# Mutating a nanobody against a dATP/dGTP diphosphohydrolase N-terminal domain-containing protein

The target is a dATP/dGTP diphosphohydrolase N-terminal domain-containing protein.

Target sequence: MSTKTKMKPLPKWFNGDVYPKGGTVENIFTGEPAELNANELSMYDLIMGLTMILERTGYRSEKLMKDHRRGLDWFRRANALAYMILLD

Starting nanobody, numbered sequentially along the chain: QVQLVETGGGLVQPGGSLRLSCTASGFTYSFFWRTWYRQAPGKQRELVAVINANGGIINYTDSVRGRFTISRDNTKNMVYLQMNSLKPEDTAVYYCNVVHSNSWGQGTQVTVSS

Backbone model:
Amino acid sequence: MSTKTKMKPLPKWFNGDVYPKGGTVENIFTGEPAELNANELSMYDLIMGLTMILERTGYRSEKLMKDHRRGLDWFRRANALAYMILLD
Amino acid sequence: QVQLVETGGGLVQPGGSLRLSCTASGFTYSFFWRTWYRQAPGKQRELVAVINANGGIINYTDSVRGRFTISRDNTKNMVYLQMNSLKPEDTAVYYCNVVHSNSWGQGTQVTVSS
């Protein structure tokens, strides 16, 4: 299966799960759906996992805070519509 | 709709062990991070452990690190929590979840009596 040239590559710092295909994801508060490609889904998954860890640890890890911010920046540039639906 | 069923709780003496299991269904996505939370009487529900889809990123709250082990079996959509060296302060109702879900199961009671 060939990949489309418009799929934004994951950054080198990415350390989450790399998924082979995208899918539909719903905002956890509103239920509003967004379609994500494989890399967007991979980054979304990491962003949500990091959010949970940071909330638990009181936002004390500079590395995780940096990765979380970089993940959000990457995602917004990759898919602004999905960013507004899922991540605000 | 996400349906979550926790099992494996019970009454155990300090120093004992229990293995909790979580069955989950109704996902459109089985790839998200999985979690265990617990809620002791009079306290807020707290995150205990989290595991990503491939098992390569795992995090625990400090009070259980070294004693509890989270694991998952993606072919069965199961998540487990092995709890060793149990202490009275581990007494709580334990809940599993998926990071992106607002649904909760009934939980499973773990009681560690001194």

All structures and binding outcomes here come from prediction, and none has been measured.

1. The first design mutates the binder's phenylalanine 31 to glycine and tryptophan 33 to arginine, both in CDR1. Predicted affinity decreases sharply. Originally, Phe31 lies against target Tyr19, while Trp33 hydrogen-bonds to target Asp45 and covers Leu46, Gly49 and Ile53 on the same helix. The mutant cannot be placed reliably. Losing aromatic surface is a likely cause, though the two effects cannot be separated. The starting nanobody remains the working design.

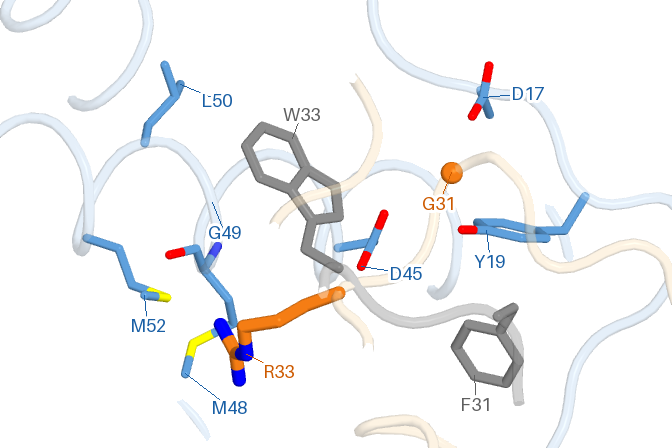
Tryptophan 33 to arginine and phenylalanine 31 to glycine, with old side chains gray, new ones orange, and target residues including Tyr19, Asp45 and Gly49 blue. These views use one predicted model apiece and draw its polar contacts as dashes; some don't hold up in repeat predictions, and the text doesn't count them.

2. This design mutates serine 30 to isoleucine in CDR1 and histidine 100 to tyrosine in CDR3. The modelled interface improves. Ser30 has no stable partner, whereas Ile30 meets target Val25 and Leu41 and makes a backbone hydrogen bond to Tyr19. His100 touches target Tyr44 and Met48; Tyr100 rests against Ile28, Met48 and Met52 and hydrogen-bonds to the Met48 backbone. Both mutations plausibly bury more nonpolar surface, and both enter the working design.

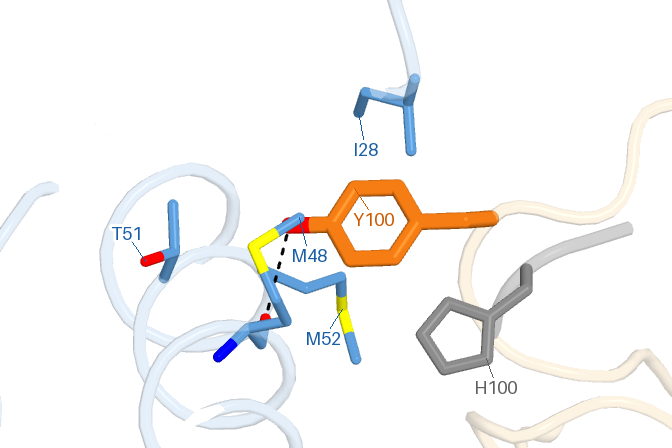
Histidine 100 to tyrosine near target Ile28, Met48 and Met52, with the old binder overlaid on the new pose.

3. Mutating threonine 35 to arginine in CDR1 and asparagine 54 to phenylalanine in CDR2 gives much lower predicted affinity. In the working design, Thr35 touches target Met52, and Asn54 hydrogen-bonds to the target loop at Gly16 and Asp17. No dependable binding arrangement emerges for the mutant. A long charged side chain beside methionine, or a nonpolar ring against a polar loop, could be responsible.

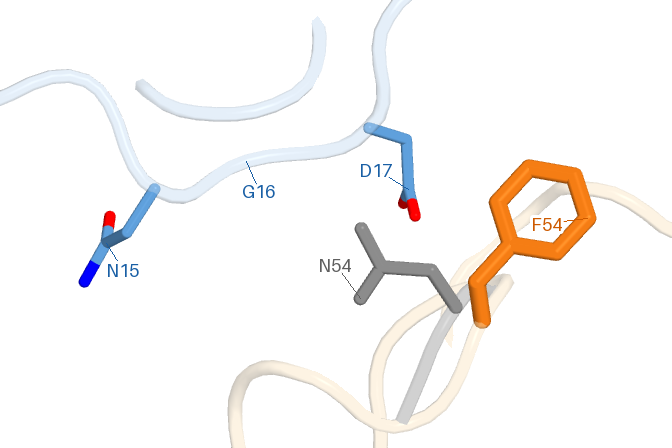
Asparagine 54 to phenylalanine near target Asn15, Gly16 and Asp17, with the variant overlaid on the earlier pose.

4. With glycine 56 mutated to serine in CDR2, predicted affinity is about the same. Gly56 makes no consistent contact, and Ser56 only grazes target Asn15. Some contacts elsewhere drop away, including the hydrogen bond from binder Asn54 to target Gly16. The working design keeps glycine.

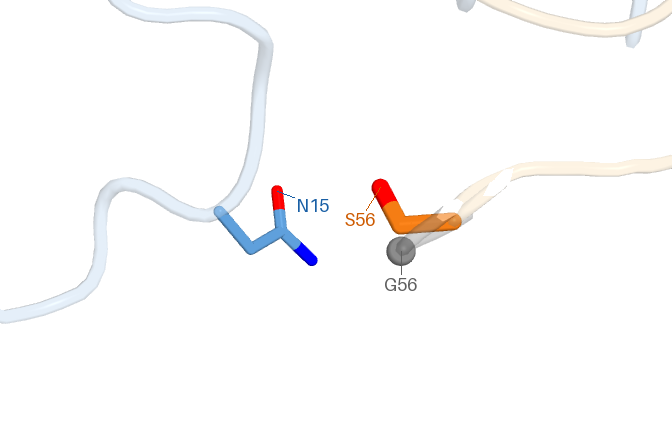
Glycine 56 to serine beside target Asn15.

5. The next design mutates phenylalanine 32 to lysine in CDR1, and predicted affinity increases greatly. Both side chains lie against target Tyr19, so the contacts do not explain the gain. This position, near the acidic target Asp17, may suit a polar residue better than a wholly nonpolar ring. Lys32 joins the working design.

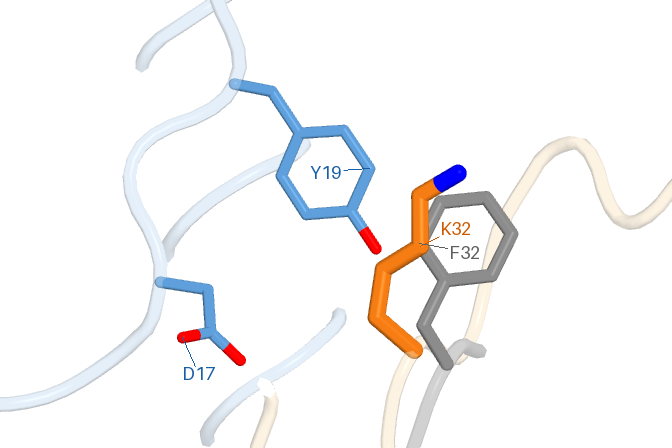
Phenylalanine 32 to lysine beside target Asp17 and Tyr19.

6. Isoleucine 30 to threonine is paired with asparagine 52 to serine in CDR2. The modelled interface deteriorates badly. Ile30 nestles against target Val25, Leu41 and Tyr44, while the smaller, more polar Thr30 only skims Val25 and Asp45. Asn52 hydrogen-bonds to target Asp17, which the shorter Ser52 scarcely reaches. Either loss could matter, and neither mutation is kept.

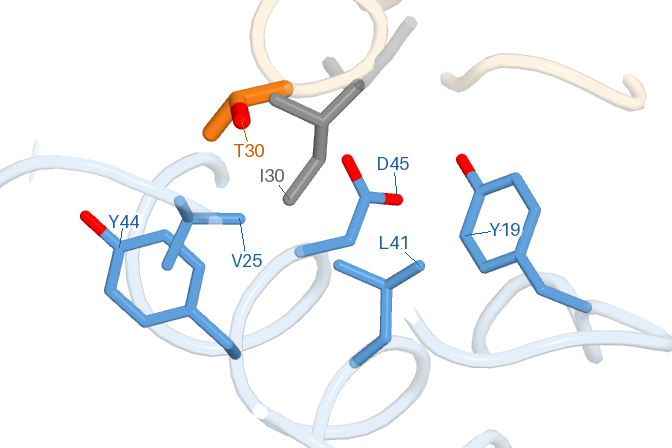
Isoleucine 30 to threonine among target Val25, Leu41, Tyr44 and Asp45.

7. This design combines tyrosine 29 to serine in CDR1 with glycine 56 to serine. Predicted affinity is higher. Tyr29 hydrogen-bonds to the target backbone at Gly22 and Gly23, whereas Ser29 has no lasting contact. Ser56 now hydrogen-bonds to the backbone of target Asn15, and binder Lys32 gains packing and a backbone hydrogen bond with target Asp45. Ser56 alone is neutral in design 4, so its bond may depend on changes in CDR1. Both serines pass into the working design.

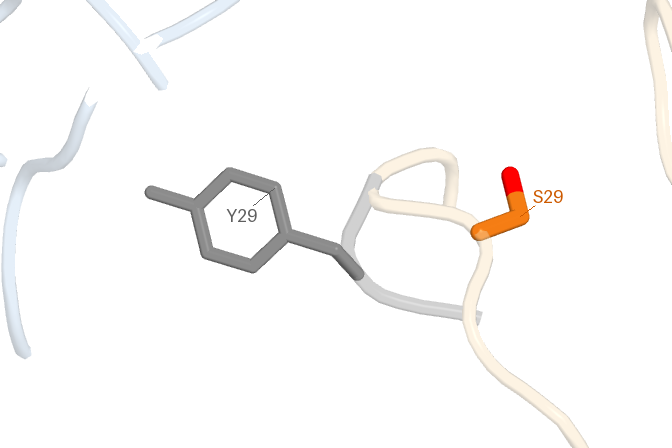
Tyrosine 29 to serine, with the old binder overlaid on the new pose and no target residue near enough to draw.

8. Mutating asparagine 52 to leucine and tyrosine 100 to leucine makes predicted affinity decrease steeply. Leu52 touches target Gly49 and gives up the hydrogen bond to Asp17. Leu100 meets target Tyr44 in place of Ile28 and Met48. A leucine side chain cannot form hydrogen bonds, which may be costly at either site.

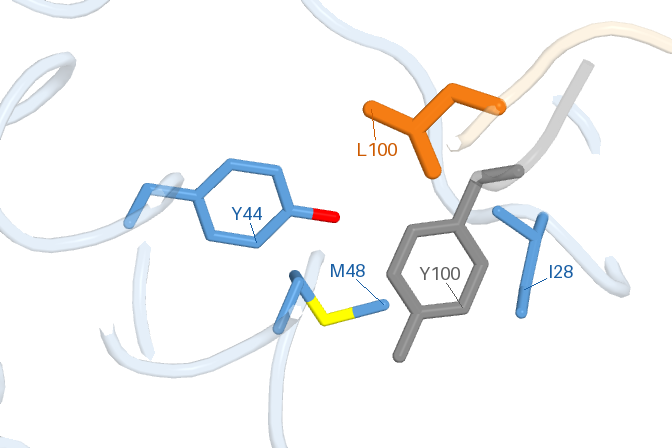
Tyrosine 100 to leucine near target Ile28, Tyr44 and Met48, with the old binder overlaid on the new pose.

9. Asparagine 52 is mutated to tyrosine on its own, and predicted affinity is lower. Where Asn52 engages only target Asp17, Tyr52 spreads over Gly16, Asp17 and Asp45, hydrogen-bonding to Asp45 and the Asp17 backbone. However, the binder's Ala53 and Asn54 lose their hydrogen bonds to Asp17. The bulky ring seems to gain its contacts at its neighbours' expense, so it pays to inspect the whole loop.

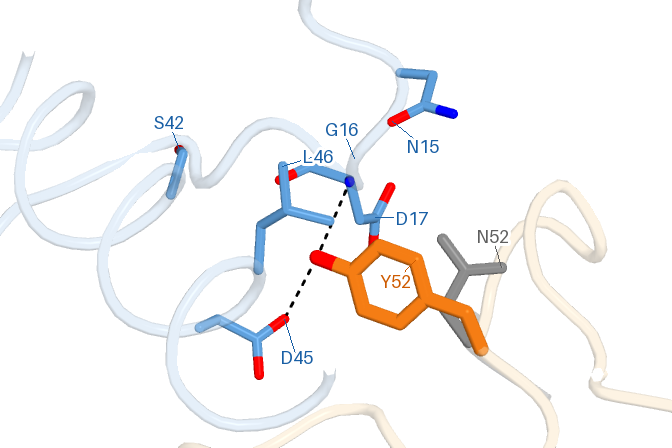
Asparagine 52 to tyrosine among target Gly16, Asp17 and Asp45.

10. When tyrosine 100 is mutated to valine, the modelled interface deteriorates severely. Val100 still touches target Ile28 but loses both the packing and the hydrogen bond at Met48. CDR1 also loses contacts with target Tyr44 and Asp45. This single mutation suggests that a small hydrophobic side chain is not enough here.

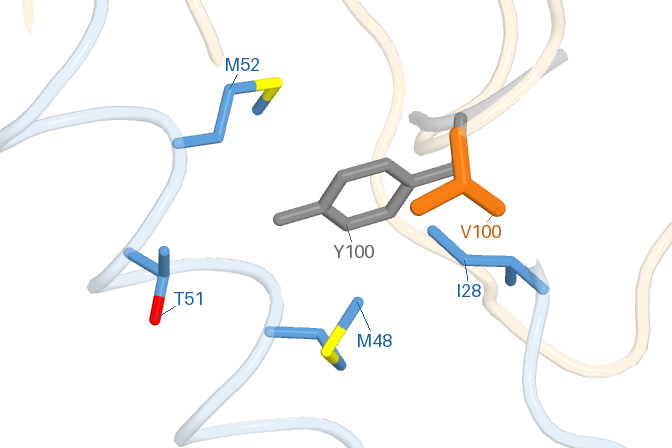
Tyrosine 100 to valine near target Ile28, Met48 and Met52.

11. Lysine 32 to histidine and alanine 53 to glycine together leave predicted affinity essentially unchanged. Like lysine, His32 touches target Asp17 and Tyr19 and makes a backbone hydrogen bond to Asp45. Gly53 loses alanine's packing against target Asp17 but retains the backbone hydrogen bond. The survival of these main-chain bonds may explain the tolerance. The working design stays as it is.

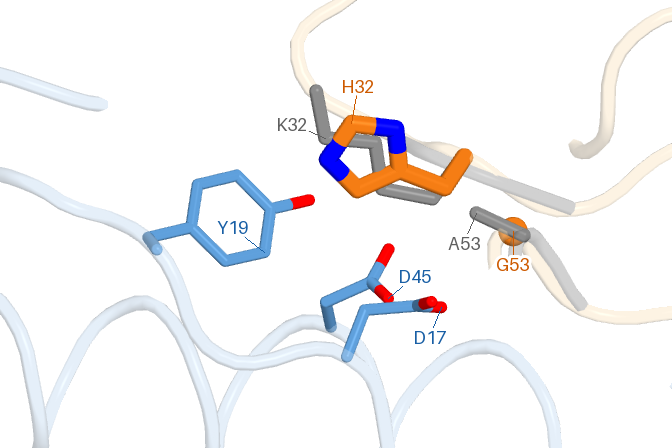
Lysine 32 to histidine and alanine 53 to glycine beside target Asp17, Tyr19 and Asp45.

12. This design mutates tyrosine 100 to tryptophan, and the modelled interface holds steady. Trp100 preserves the contacts with target Ile28 and Met48, including the hydrogen bond to the Met48 backbone, and also reaches Thr51 and Met52. A large ring carrying a hydrogen-bond donor appears sufficient, with no benefit from the extra coverage. Tyr100 stays.

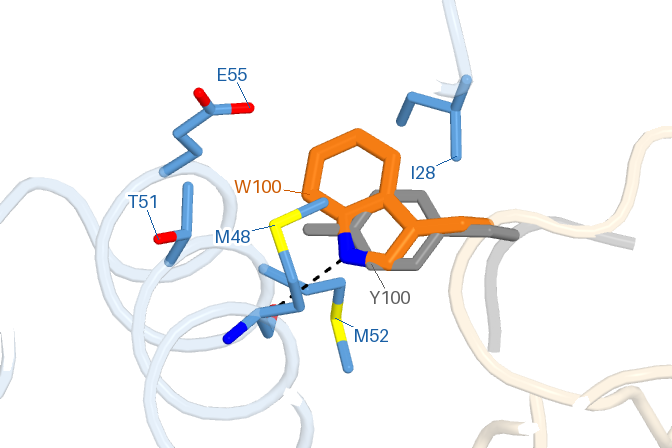
Tyrosine 100 to tryptophan among target Ile28, Met48, Thr51 and Met52.

13. Mutating lysine 32 to aspartate leaves predicted affinity about level. Lys32 touches target Asp17, Tyr19 and Asp45, while Asp32 holds no regular contact. Packing shifts elsewhere, with binder Trp33 settling against target Asp45, and may compensate. Tolerance of the reversed charge suggests that the gain in design 5 owes more to removing phenylalanine than to adding positive charge. Lys32 is retained.

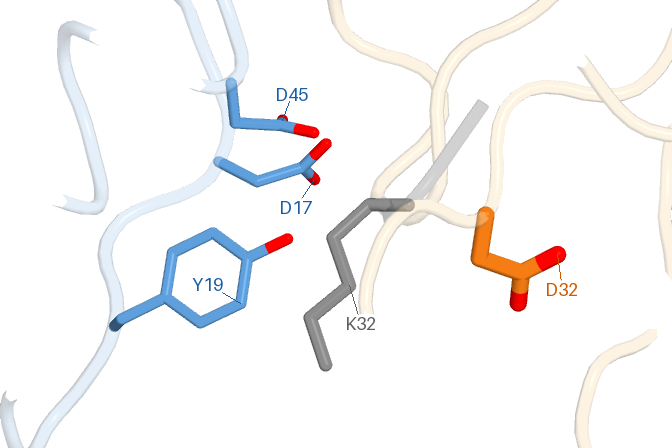
Lysine 32 to aspartate near target Asp17, Tyr19 and Asp45.

14. In CDR2, asparagine 54 to arginine accompanies asparagine 59 to aspartate. Predicted affinity hardly moves. Arg54 loses asparagine's side-chain hydrogen bond to target Asp17 but lies against that residue and keeps the backbone-mediated bonds to Gly16 and Asp17. Asp59 touches target Ile53 just as Asn59 does. Both sites seem to accept these polar replacements, but neither mutation is carried forward.

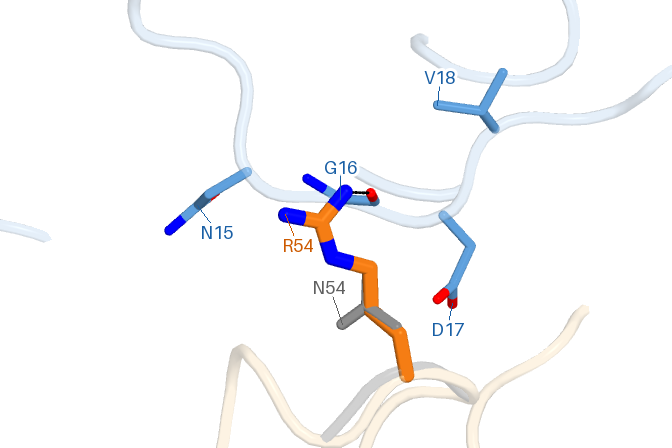
Asparagine 54 to arginine beside target Asn15, Gly16 and Asp17.

15. With lysine 32 mutated to tyrosine and asparagine 52 to lysine, predicted affinity is far lower. Tyr32 gives up lysine's contacts and only brushes target Val25 and Tyr44. Lys52 replaces the hydrogen bond to target Asp17 with a salt bridge, but the binder shifts, and its Ile30 and Phe31 lose hold of target Tyr44. The new charge pair apparently cannot offset the disturbance, which either mutation could cause.

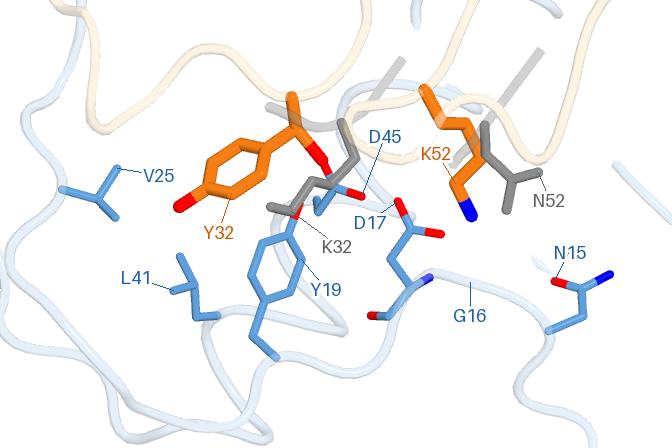
Lysine 32 to tyrosine and asparagine 52 to lysine near target Asp17, Tyr19, Val25 and Asp45.

16. The next design mutates isoleucine 30 to threonine and phenylalanine 31 to proline. The modelled interface deteriorates. In the working design, Ile30 covers target Val25 and Tyr44, and Phe31 sits among target Ile28, Tyr44, Asp45 and Met48. Both replacements make only glancing contact with target Tyr19, and binder Lys32 lets go of target Asp45. Reduced hydrophobic bulk and proline's constrained backbone are both plausible causes.

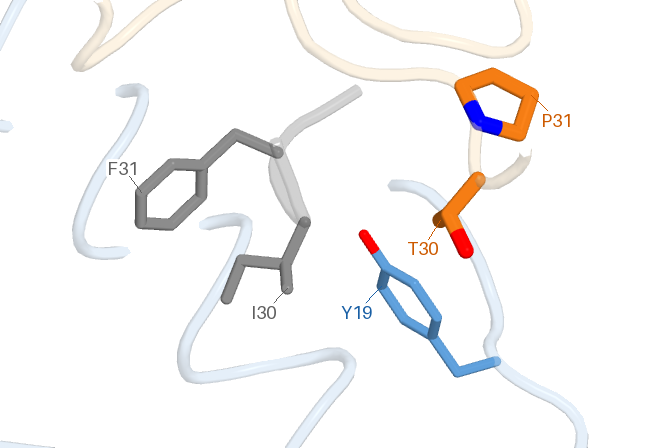
Phenylalanine 31 to proline and isoleucine 30 to threonine near target Tyr19, with the old binder overlaid on the new pose.

17. Phenylalanine 31 to histidine is combined with tyrosine 100 to methionine, and predicted affinity decreases. His31 leaves the target patch around Tyr44 and Met48 for Tyr19, while Met100 keeps only the contact with target Ile28. Binder Ile30 loses its contacts too. Both original rings cover target Met48, so uncovering it may contribute, although neither mutation is tested alone.

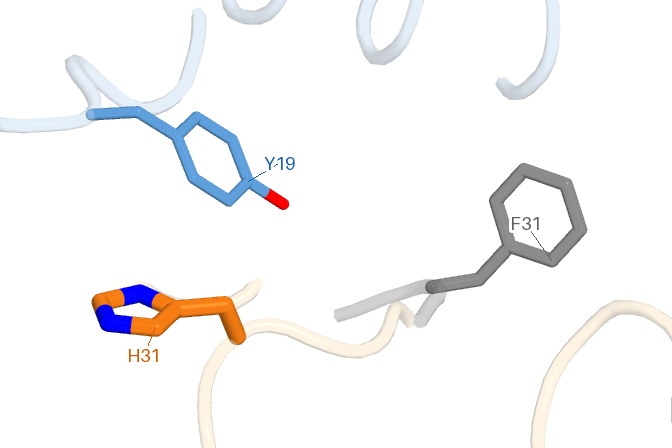
Phenylalanine 31 to histidine near target Tyr19, with the old binder overlaid on the new pose.

18. When tyrosine 100 is mutated to asparagine, predicted affinity is much lower. Asn100 hardly reaches target Ile28 and Met48, and the hydrogen bond to the Met48 backbone disappears. Binder Ile30 and Phe31 also lose packing. Asparagine can donate a hydrogen bond, but it probably lacks the length and nonpolar surface this site calls for.

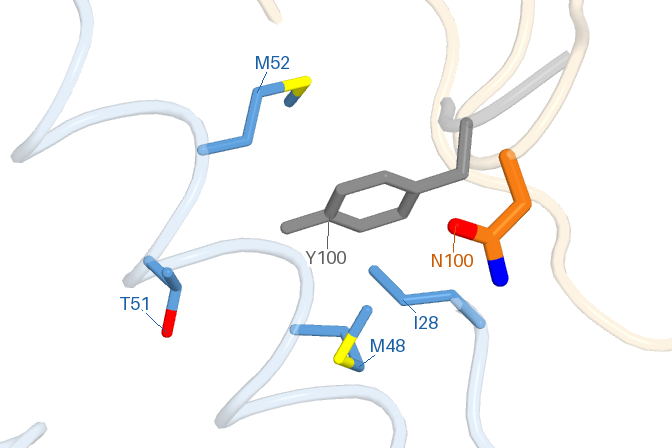
Tyrosine 100 to asparagine near target Ile28, Met48 and Met52.

The best overall is design 7, with far higher predicted affinity than the starting nanobody. It carries tyrosine 29 to serine, serine 30 to isoleucine, phenylalanine 32 to lysine, glycine 56 to serine and histidine 100 to tyrosine, and its interface is modelled with confidence.

Final sequence: QVQLVETGGGLVQPGGSLRLSCTASGFTSIFKWRTWYRQAPGKQRELVAVINANGSIINYTDSVRGRFTISRDNTKNMVYLQMNSLKPEDTAVYYCNVVYSNSWGQGTQVTVSS

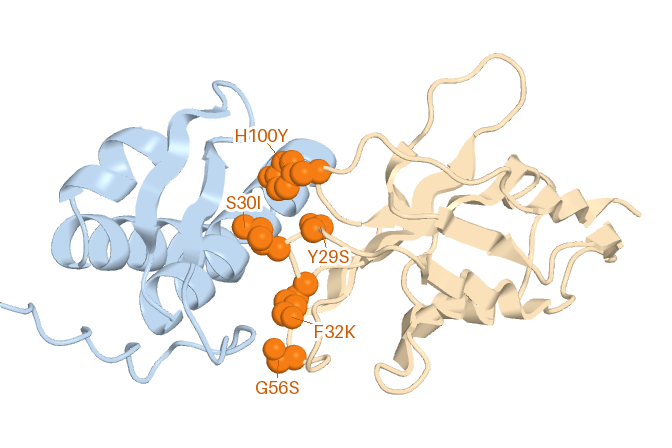
The whole final complex, with the target pale blue, the binder pale orange and the side chains that differ from the start as orange spheres.

The predictions favor a binder that covers the target's hydrophobic surface at Val25, Ile28, Tyr44 and Met48. That means a nonpolar side chain such as isoleucine at binder position 30, phenylalanine at 31, and tyrosine or tryptophan at 100, where a large ring can hydrogen-bond to the target's Met48 backbone. They also favor keeping binder Trp33 along the target helix from Asp45 to Ile53. The evidence is firmest for position 100, since 30, 31 and 33 change only in paired mutations.

Against the target loop from Asn15 to Asp17, they favor hydrogen bonds from CDR2, with asparagine at 52, a small residue at 53 and a polar one at 54. Binder position 32 does well with lysine, histidine or aspartate, and serines at 29 and 56 help as a pair.

They disfavor phenylalanine at 32, small side chains at 100, and a bulky ring at 52. Every design that replaces the binder's Ile30, Phe31, Trp33 or Asn52 has lower predicted affinity, even when the new residue makes attractive contacts of its own.